# Designing a minibinder for a Rhodobacterales peroxiredoxin

The site on this peroxiredoxin from Rhodobacterales poses a problem of mixed chemistry. Its helices and loops present methionine, leucine, alanine and tryptophan among charged and polar groups. Covering nonpolar surface is generally favorable, but burying a polar group strips away its water, a cost that a binder must repay with a suitable partner.

Target sequence: MNSIIKTGLIAAAIAMPAHAEPNPKLLTIVTSADPQIQLMAMVLTANAVAKGAEARVLLCGPAGDMALEDGPESVWAPQPPMKASSQGMLLNLMARSAVKVQVCAIYLPGKGSDASVLLQGVTAAAPDAMAAEIVDSRTTVLTF

Starting binder, a 64-residue helical miniprotein: QSKEDRREYRRALFEARRLAKEAGGENEDEVFFKILLELLKEYGLEGVSSSYLSDQLAFFASLQ

This is the structural model for those sequences.
């Protein structure tokens, strides 16, 4: 009745389960021109942020228009049932959270524009930085 | 509705954010919304900004 009986008391290492897990990361990629799809992408991102996610929004192709100061009607016109808009929700997300909003690297060149056409606080994303986010094991990637 | 109205709304939105942070209260979102409504009145946007108020309400509802 010796040291072998005490082997199970090394369970002190098991007490380490008190470690907190890091917050989940979300990358919401929006490519659709459809205002309802754009709006739902913003609603889901806002809900994820409310649940503690570190969120980032990447706007590519026609969805890059959501980040234009002077964009098409589709990004600011009210959508049922709440009469919200995709750009309005994007702006609320930016004003009320730490979410980072970027357009795809080729968006501005594709429009023949510079960054002055974008909403304040929106930047162009570097592809290598976005790839690093995509492959990060903490990141959930949603594409719309 | 107009480009100028949308620009003024964006100005109000980020100013309300700044003022709510400066207030330092525990209920920043509630303070932010109160300040935003006051700024929209001051800018003359209360009646014209109904779609933007709908955006705030939809955001609030999405957090429920």
């Amino acid at each position: 009745m010796n040291s072998i009986i005490k082997t199970g008391l090394i369970a002190a290492a098991i007490a380490m389960p008190a470690h907190a897990e890091p917050n989940p990361k979300l990358l919401t990629i929006v490519t659709s021109a459809d205002p309802q799809i754009q709006l739902m992408a913003m609603v889901l991102t806002a809900n994820a942020v409310a649940k503690g996610a570190e969120a980032r929004v990447l706007l590519c192709g026609p969805a890059g228009d959501m980040a234009l100061e002077d964009g098409p009607e589709s990004v600011w016109a009210p959508q049922p049932p709440m009469k919200a808009s995709s750009q309005g929700m994007l702006l609320n997300l930016m004003a009320r959270s730490a979410v980072k909003v970027q357009v795809c690297a080729i968006y501005l060149p594709g429009k023949g524009s510079d960054a002055s056409v974008l909403l304040q606080g929106v930047t162009a994303a570097a592809p290598d930085a976005m790839a690093a986010e995509i492959v990060d094991s903490r990141t959930t990637v949603l594409t719309f | 509705q107009s480009k100028e109205d949308r620009r003024e709304y964006r100005r109000a939105l980020f100013e309300a954010r700044r003022l709510a942070k400066e207030a330092g209260g525990e209920n920043e979102d509630e303070v932010f919304f109160k300040i935003l409504l006051e700024l929209l009145k001051e800018y003359g946007l209360e009646g014209v900004s109904s779609s933007y108020l709908s955006d705030q309400l939809a955001f609030f509802a999405s957090l429920q």

All structures and binding effects described here are computed, and none has been measured. Each step mutates the parent sequence, meaning the best design so far, and is compared with it. Target residues are always labelled as such, and all others belong to the binder.

Step 1. R6P/R17K/D55N: no predicted change in binding. In helix 1, P6 trades contact with target W76 for target E69 and Q87, while K17 still touches target A95 but loses the hydrogen bond to its backbone. In helix 3, N55 preserves the aspartate's hydrogen bonds to target S85, suggesting that they do not require a negative charge. The starting design remains the parent sequence.

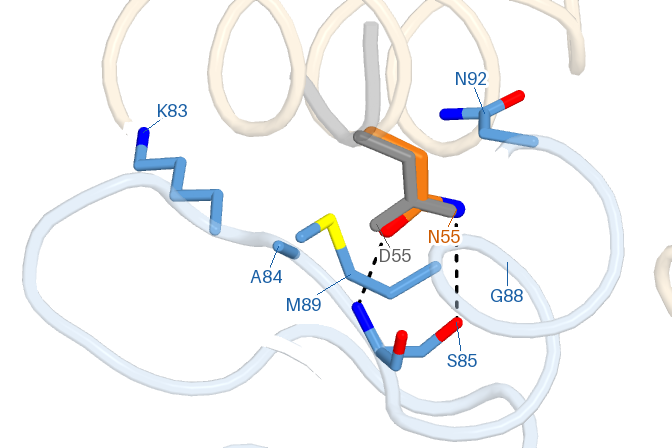
D55N near target A84, S85, G88 and N92, with the old side chain gray, the new one orange and target residues blue. These views use one predicted model apiece and draw its polar contacts as dashes; the text goes by what most predictions agree on, which may be fewer bonds.

Step 2. F14E/A58V/F59L, applied to this binder, yields a looser predicted binder. In the parent sequence, F14 lies against target L91, M94 and A95, A58 meets target M82, and F59 nestles among target A46, M89, N92, L93 and R96. The variant cannot be placed reliably. Adding charge at one nonpolar patch and shrinking a side chain at another could both contribute.

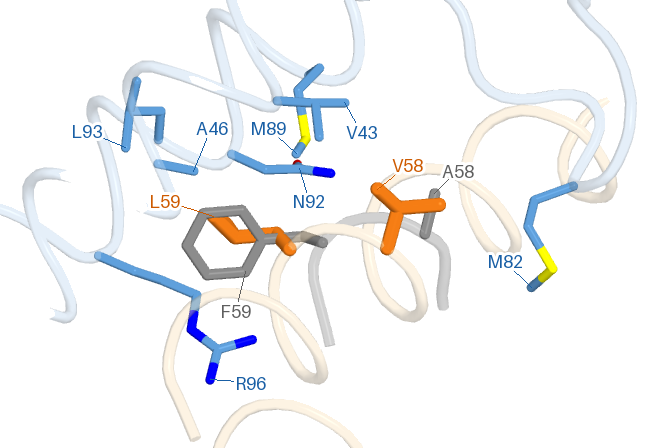
F59L and A58V near target A46, M82, M89 and L93.

Step 3. All told, the R6Y/Q56N variant is predicted to bind more weakly. It replaces the flexible arginine lying against target W76 with a ring, and shortens the amide side chain that hydrogen bonds to target N92. Either change might spoil the fit, but there is no dependable model of the complex to distinguish them.

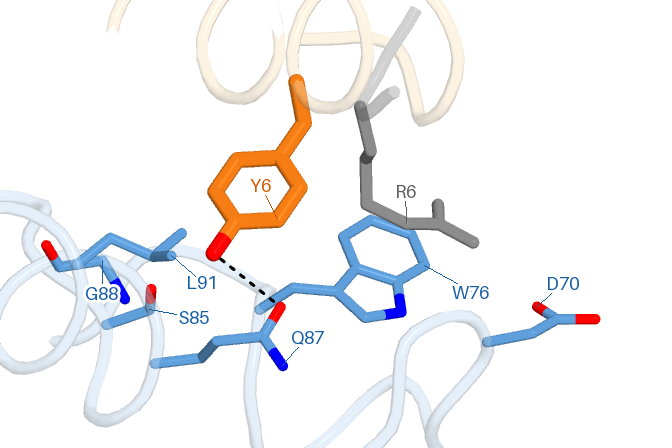
R6Y near target D70, W76 and Q87.

Step 4. Here's my read on R17H/D55L/S62Q: probably a loss in predicted affinity. All three original residues make hydrogen bonds, including R17 to target A95, D55 to target S85, and the S62 backbone to target N47. Leucine cannot reproduce the aspartate's side-chain bonds, and histidine lacks arginine's reach. The variant's placement is uncertain, so these remain possible explanations only.

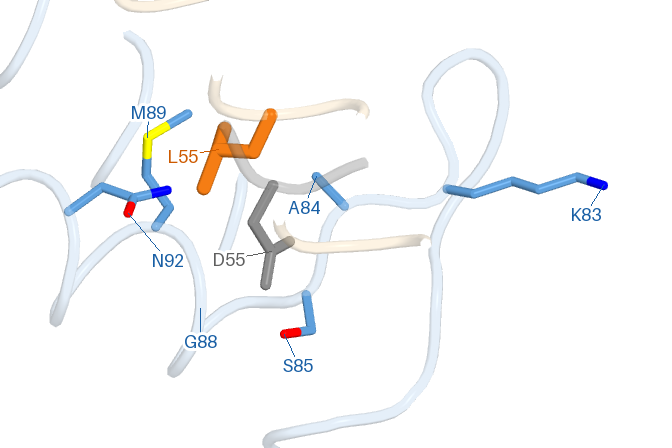
D55L near target A84, S85, G88 and N92.

Step 5. K3V/Q56P/S62Q: a worse binder, by prediction. Valine cannot form the salt bridge that K3 makes with target D70, nor can proline replace the Q56 hydrogen bond to target N92. Proline also lacks a backbone NH and may distort helix 3, although no reliable bound structure emerges to check this.

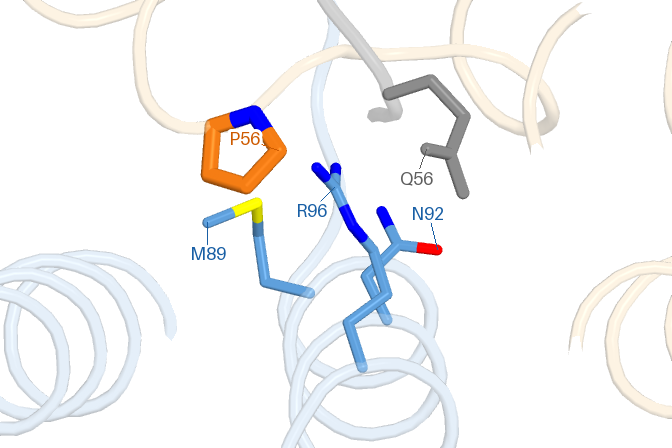
Q56P laid onto the parent's pose, near target M89, N92 and R96.

Step 6. A58R yields a binder predicted to be equivalent to the parent sequence. The alanine touches target M82, whereas the long, charged arginine finds no lasting partner. The binder shifts, losing the D55 hydrogen bonds to target S85 while bringing L57 against target N92 and F60 against target A46. These changes may offset one another, and the mutation is not kept.

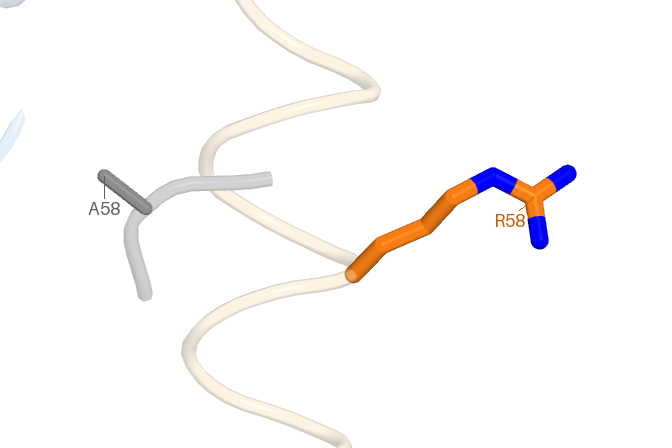
A58R with the old binder laid onto the new pose and no target residue close enough to draw.

Step 7. All told, the D55N/F59L variant is expected to bind no differently. N55 now only grazes target M82 and K83, and L59 retains just target M89 from the phenylalanine's broad contact. New salt bridges, from R6 to target E73 and R7 to target D70, may compensate. Notice that N55 sits differently than in step 1: a residue's contacts depend on its context.

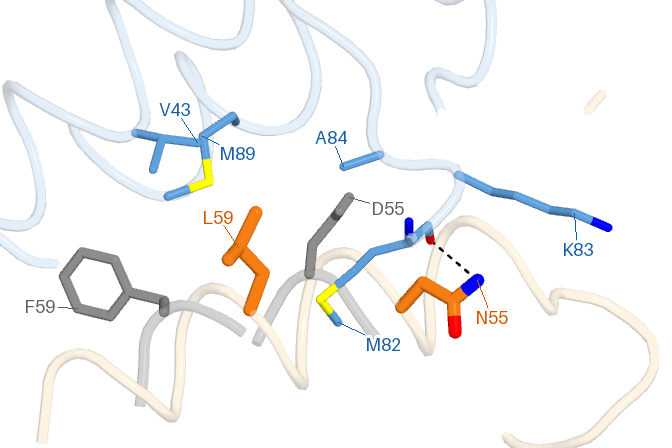
D55N and F59L near target M82, K83 and M89, with the old binder laid onto the new pose.

Step 8. My read on F32D is a probable loss in computed affinity. F32, in helix 2, rests against target R96. An aspartate might seem a natural partner for arginine, yet the variant has no well-defined bound position. A broad aromatic face may suit this spot better than a short carboxylate, especially since D29 already pairs with that charge.

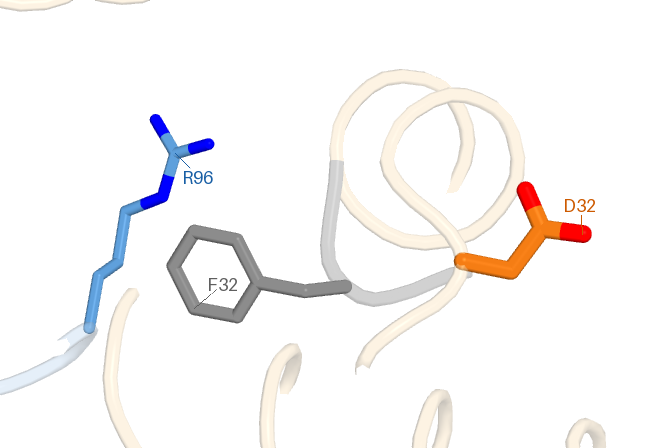
F32D laid onto the parent's pose, beside target R96.

Step 9. R6I: a worse predicted binder. The arginine lies against target W76, and with isoleucine the complex is no longer modelled reliably. A short, branched side chain may fit poorly there. Arginine is not indispensable, however, since proline is tolerated alongside the other mutations of step 1. The parent sequence is still the starting design.

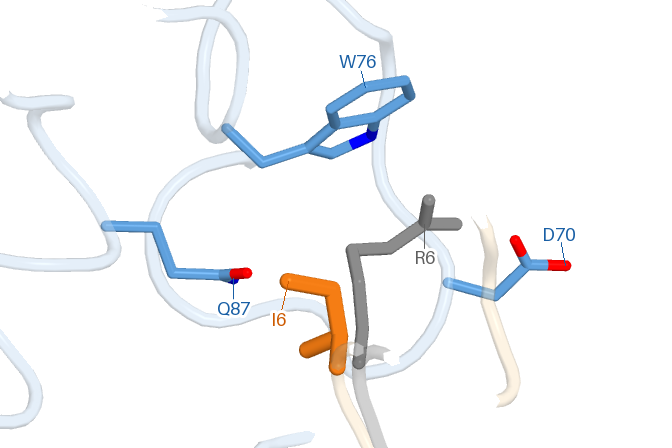
R6I laid onto the parent's pose, near target D70, W76 and Q87.

Step 10. S62I, applied to this binder, yields a far tighter predicted binder. Near the end of helix 3, serine offers only a backbone hydrogen bond to target N47, whereas isoleucine fits against target V43, A46 and N47. Burying this largely nonpolar patch plausibly drives the gain. Elsewhere, Y9 and Y52 reach target W76, and R6 pairs with target E73. S62I enters the parent sequence.

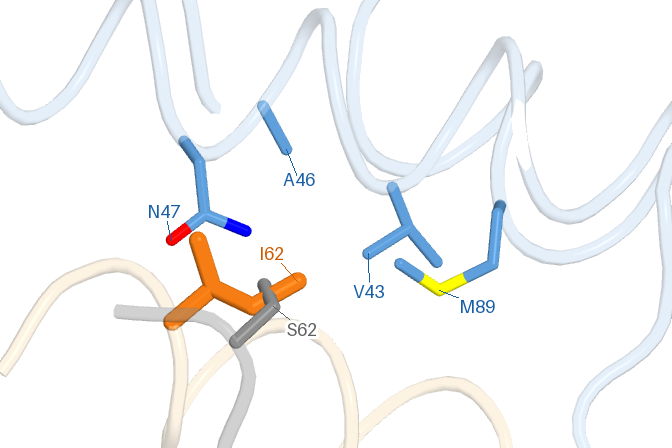
S62I near target V43, A46, N47 and M89.

Step 11. All told, the L13A variant is predicted to bind far more weakly. L13 extends from helix 1 to target L91 and A95, and trimming it to a methyl group leaves no trustworthy binding arrangement. Because alanine readily forms helices, lost hydrophobic packing is a likelier cause than poor helix propensity.

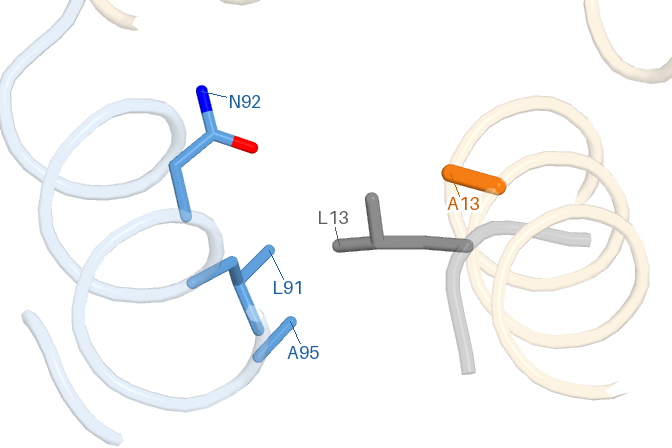
L13A near target L91, N92 and A95.

Step 12. Here's my read on F14I/D55L/Q56S: probably a large loss in predicted affinity. I14 fails to maintain the phenylalanine's contact with the target, and S56 gives up the hydrogen bond to target N92. L55 gains contact with target W76 and M89 but sacrifices the bonds to target S85. The new packing apparently cannot cover the losses, though no single mutation can be blamed.

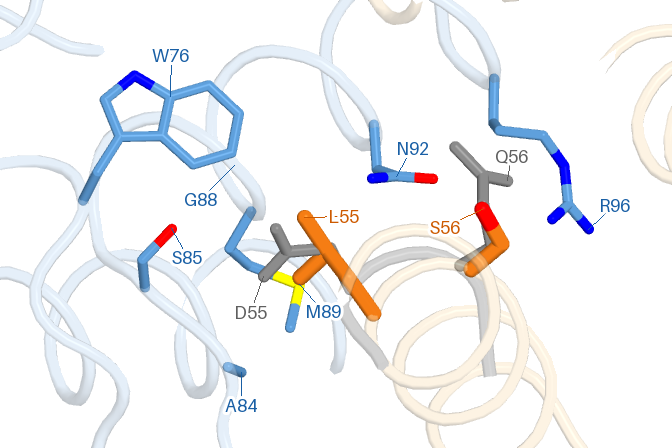
D55L and Q56S near target W76, S85, M89 and N92.

Step 13. D55G/A58I/F60M: a worse binder in the calculations. G55 keeps only its backbone hydrogen bond to target N92, and glycine's flexibility may also destabilize helix 3. I58 adds contact with target M89, while M60, like the phenylalanine before it, merely brushes target R96. I62 also loses touch with target V43, which may add to the cost.

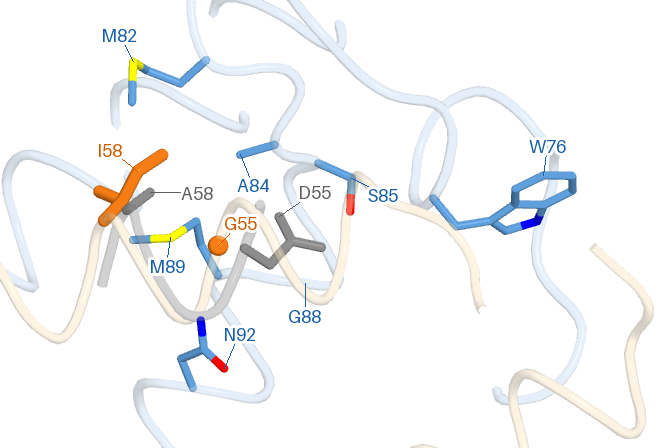
D55G and A58I near target M82, S85, M89 and N92.

Step 14. K21E/S51P yields a tighter predicted binder. Neither position holds a steady contact with the target before or after, and F14 actually loses target L91, so the contacts do not explain the gain. Proline might stiffen the start of helix 3, or the charge reversal in helix 1 might help at a distance. Both mutations are carried forward.

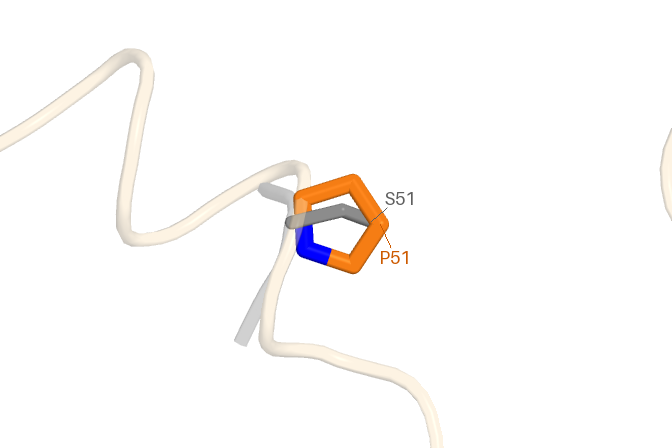
S51P, with no target residue close enough to draw.

Step 15. All told, the F32W/D55Y/Q56S variant is expected to bind more strongly. W32 keeps an aromatic face on target R96. Y55 exchanges the hydrogen bonds to target S85 for one to the backbone of target W76, and lies against target W76, A84, S85 and G88. Unlike leucine, tyrosine offers both packing surface and a polar tip. S56 scarcely reaches target N92, but Y9 now hydrogen bonds to it. All three mutations join the parent sequence, with their separate contributions unresolved.

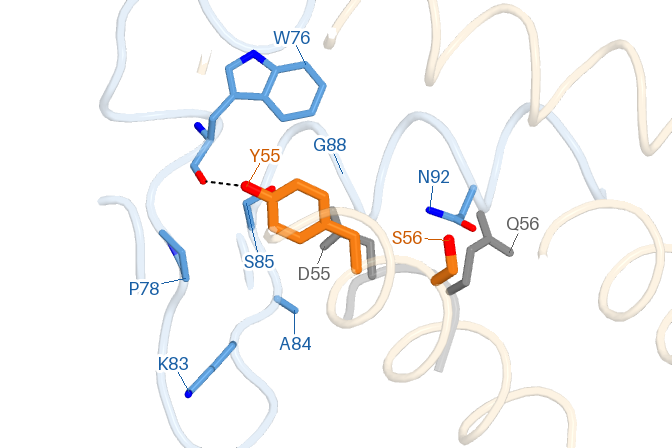
D55Y and Q56S near target W76, A84, S85 and N92.

Step 16. My read on R17K is probably no real difference in predicted affinity. Arginine hydrogen bonds to the backbones of target M94 and A95. Lysine keeps only the latter bond, while S56 gains one to target N92. Either long, positive side chain seems able to serve these carbonyls near the end of a target helix. R17 stays.

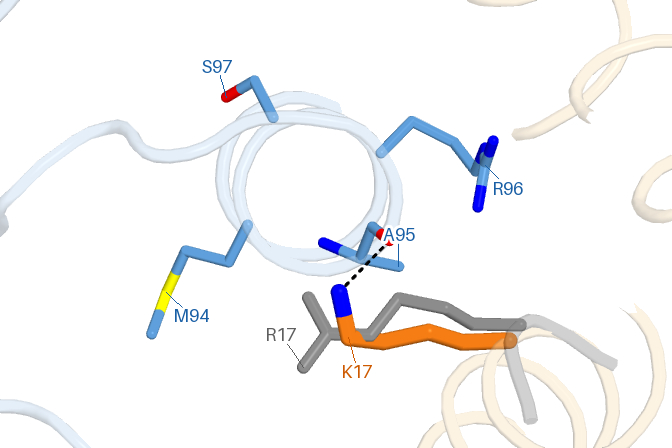
R17K near target M94, A95 and R96.

Step 17. Y52Q/I62A: a far worse predicted binder. A62 loses the isoleucine's hold on target V43, A46, N47 and M89. The binder shifts, and Q52 meets target S85, G88 and N92 in place of the tyrosine's contact with target W76. Step 10 suggests that shrinking position 62 is costly, but losing the ring at 52 may matter too.

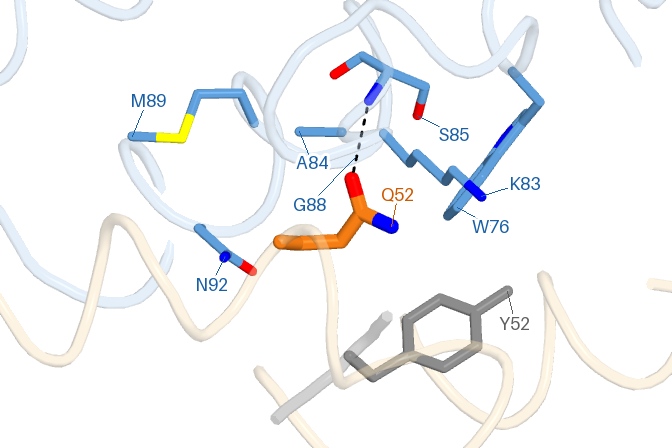
Y52Q near target W76, S85, G88 and N92, with the old binder laid onto the new pose.

Step 18. R7L/Y9F/Y52R yields a far looser binder in the prediction. The mutations remove the charge that pairs R7 with target D70, the Y9 hydroxyl that can bond to target N92, and the Y52 ring that rests on target W76. Any of these could matter, and the variant's position on the target is too uncertain to say more.

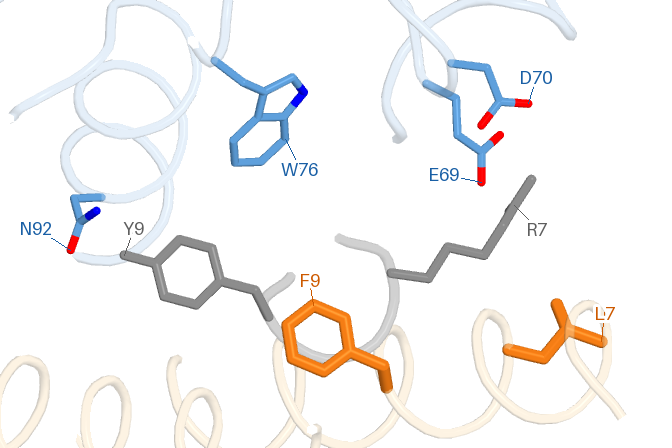
Y9F and R7L laid onto the parent's pose, near target D70, W76 and N92.

Step 19. All told, the E28P/S54A/Y55D variant is predicted to bind no differently. P28, in helix 2, loses the glutamate's salt bridge to target R96, and A54 keeps the contact with target K83. D55 gives up target W76 but restores the hydrogen bonds to target S85. This suggests two workable arrangements at position 55, and cautions against crediting tyrosine alone for step 15. The parent sequence is unchanged.

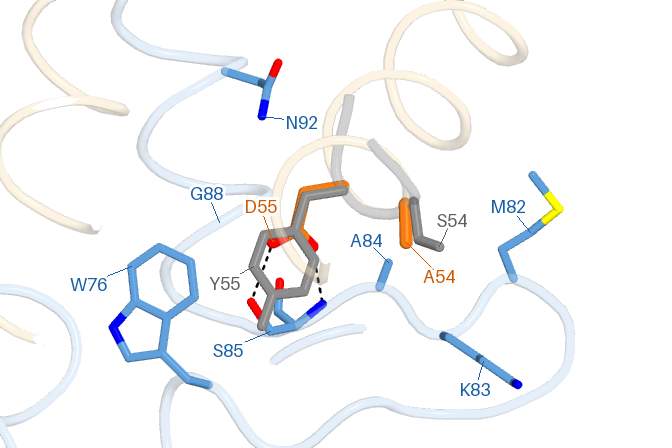
Y55D and S54A near target W76, K83, A84 and S85.

The best design overall comes from step 15. It carries K21E/F32W/S51P/D55Y/Q56S/S62I, has a confidently modelled interface, and is predicted to bind far better than the starting design.

Final sequence: QSKEDRREYRRALFEARRLAEEAGGENEDEVWFKILLELLKEYGLEGVSSPYLSYSLAFFAILQ

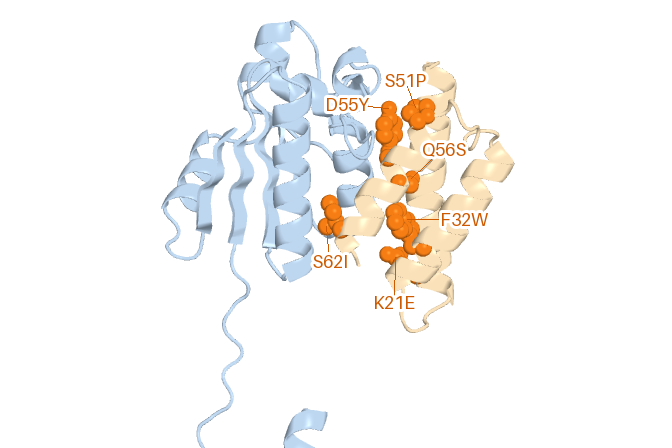
The final complex, with the target pale blue, the binder pale orange and side chains that differ from the start as orange spheres.

The predictions favor a binder that covers the target's nonpolar helical surface with helices 1 and 3. The clearest evidence, from single mutations, supports substantial aliphatic side chains at two positions: isoleucine at 62, against target V43, A46, N47 and M89, and leucine at 13, against target L91 and N92. F14 and F59 extend this packing, although they are changed only in combinations, and one variant tolerates leucine at 59.

Around that center, the favored design places an aromatic residue at 32 against target R96, with E28 and D29 supplying the opposite charge. Y9, Y52 and Y55 gather around target W76, while R6, R7 and R10 pair with target E73, D70 and E69, respectively. Position 55 appears to prefer a side chain that can hydrogen bond, such as tyrosine, aspartate or asparagine, and position 17 accepts arginine or lysine. E21 and P51 are favored as a pair despite making no steady contact.

The predictions argue against alanine at 13, small residues at 62, aspartate at 32 and isoleucine at 6. With less certainty, because the mutations come in groups, they also discourage leucine or glycine at 55, proline at 56, and removing the aromatic rings at 14 and 52.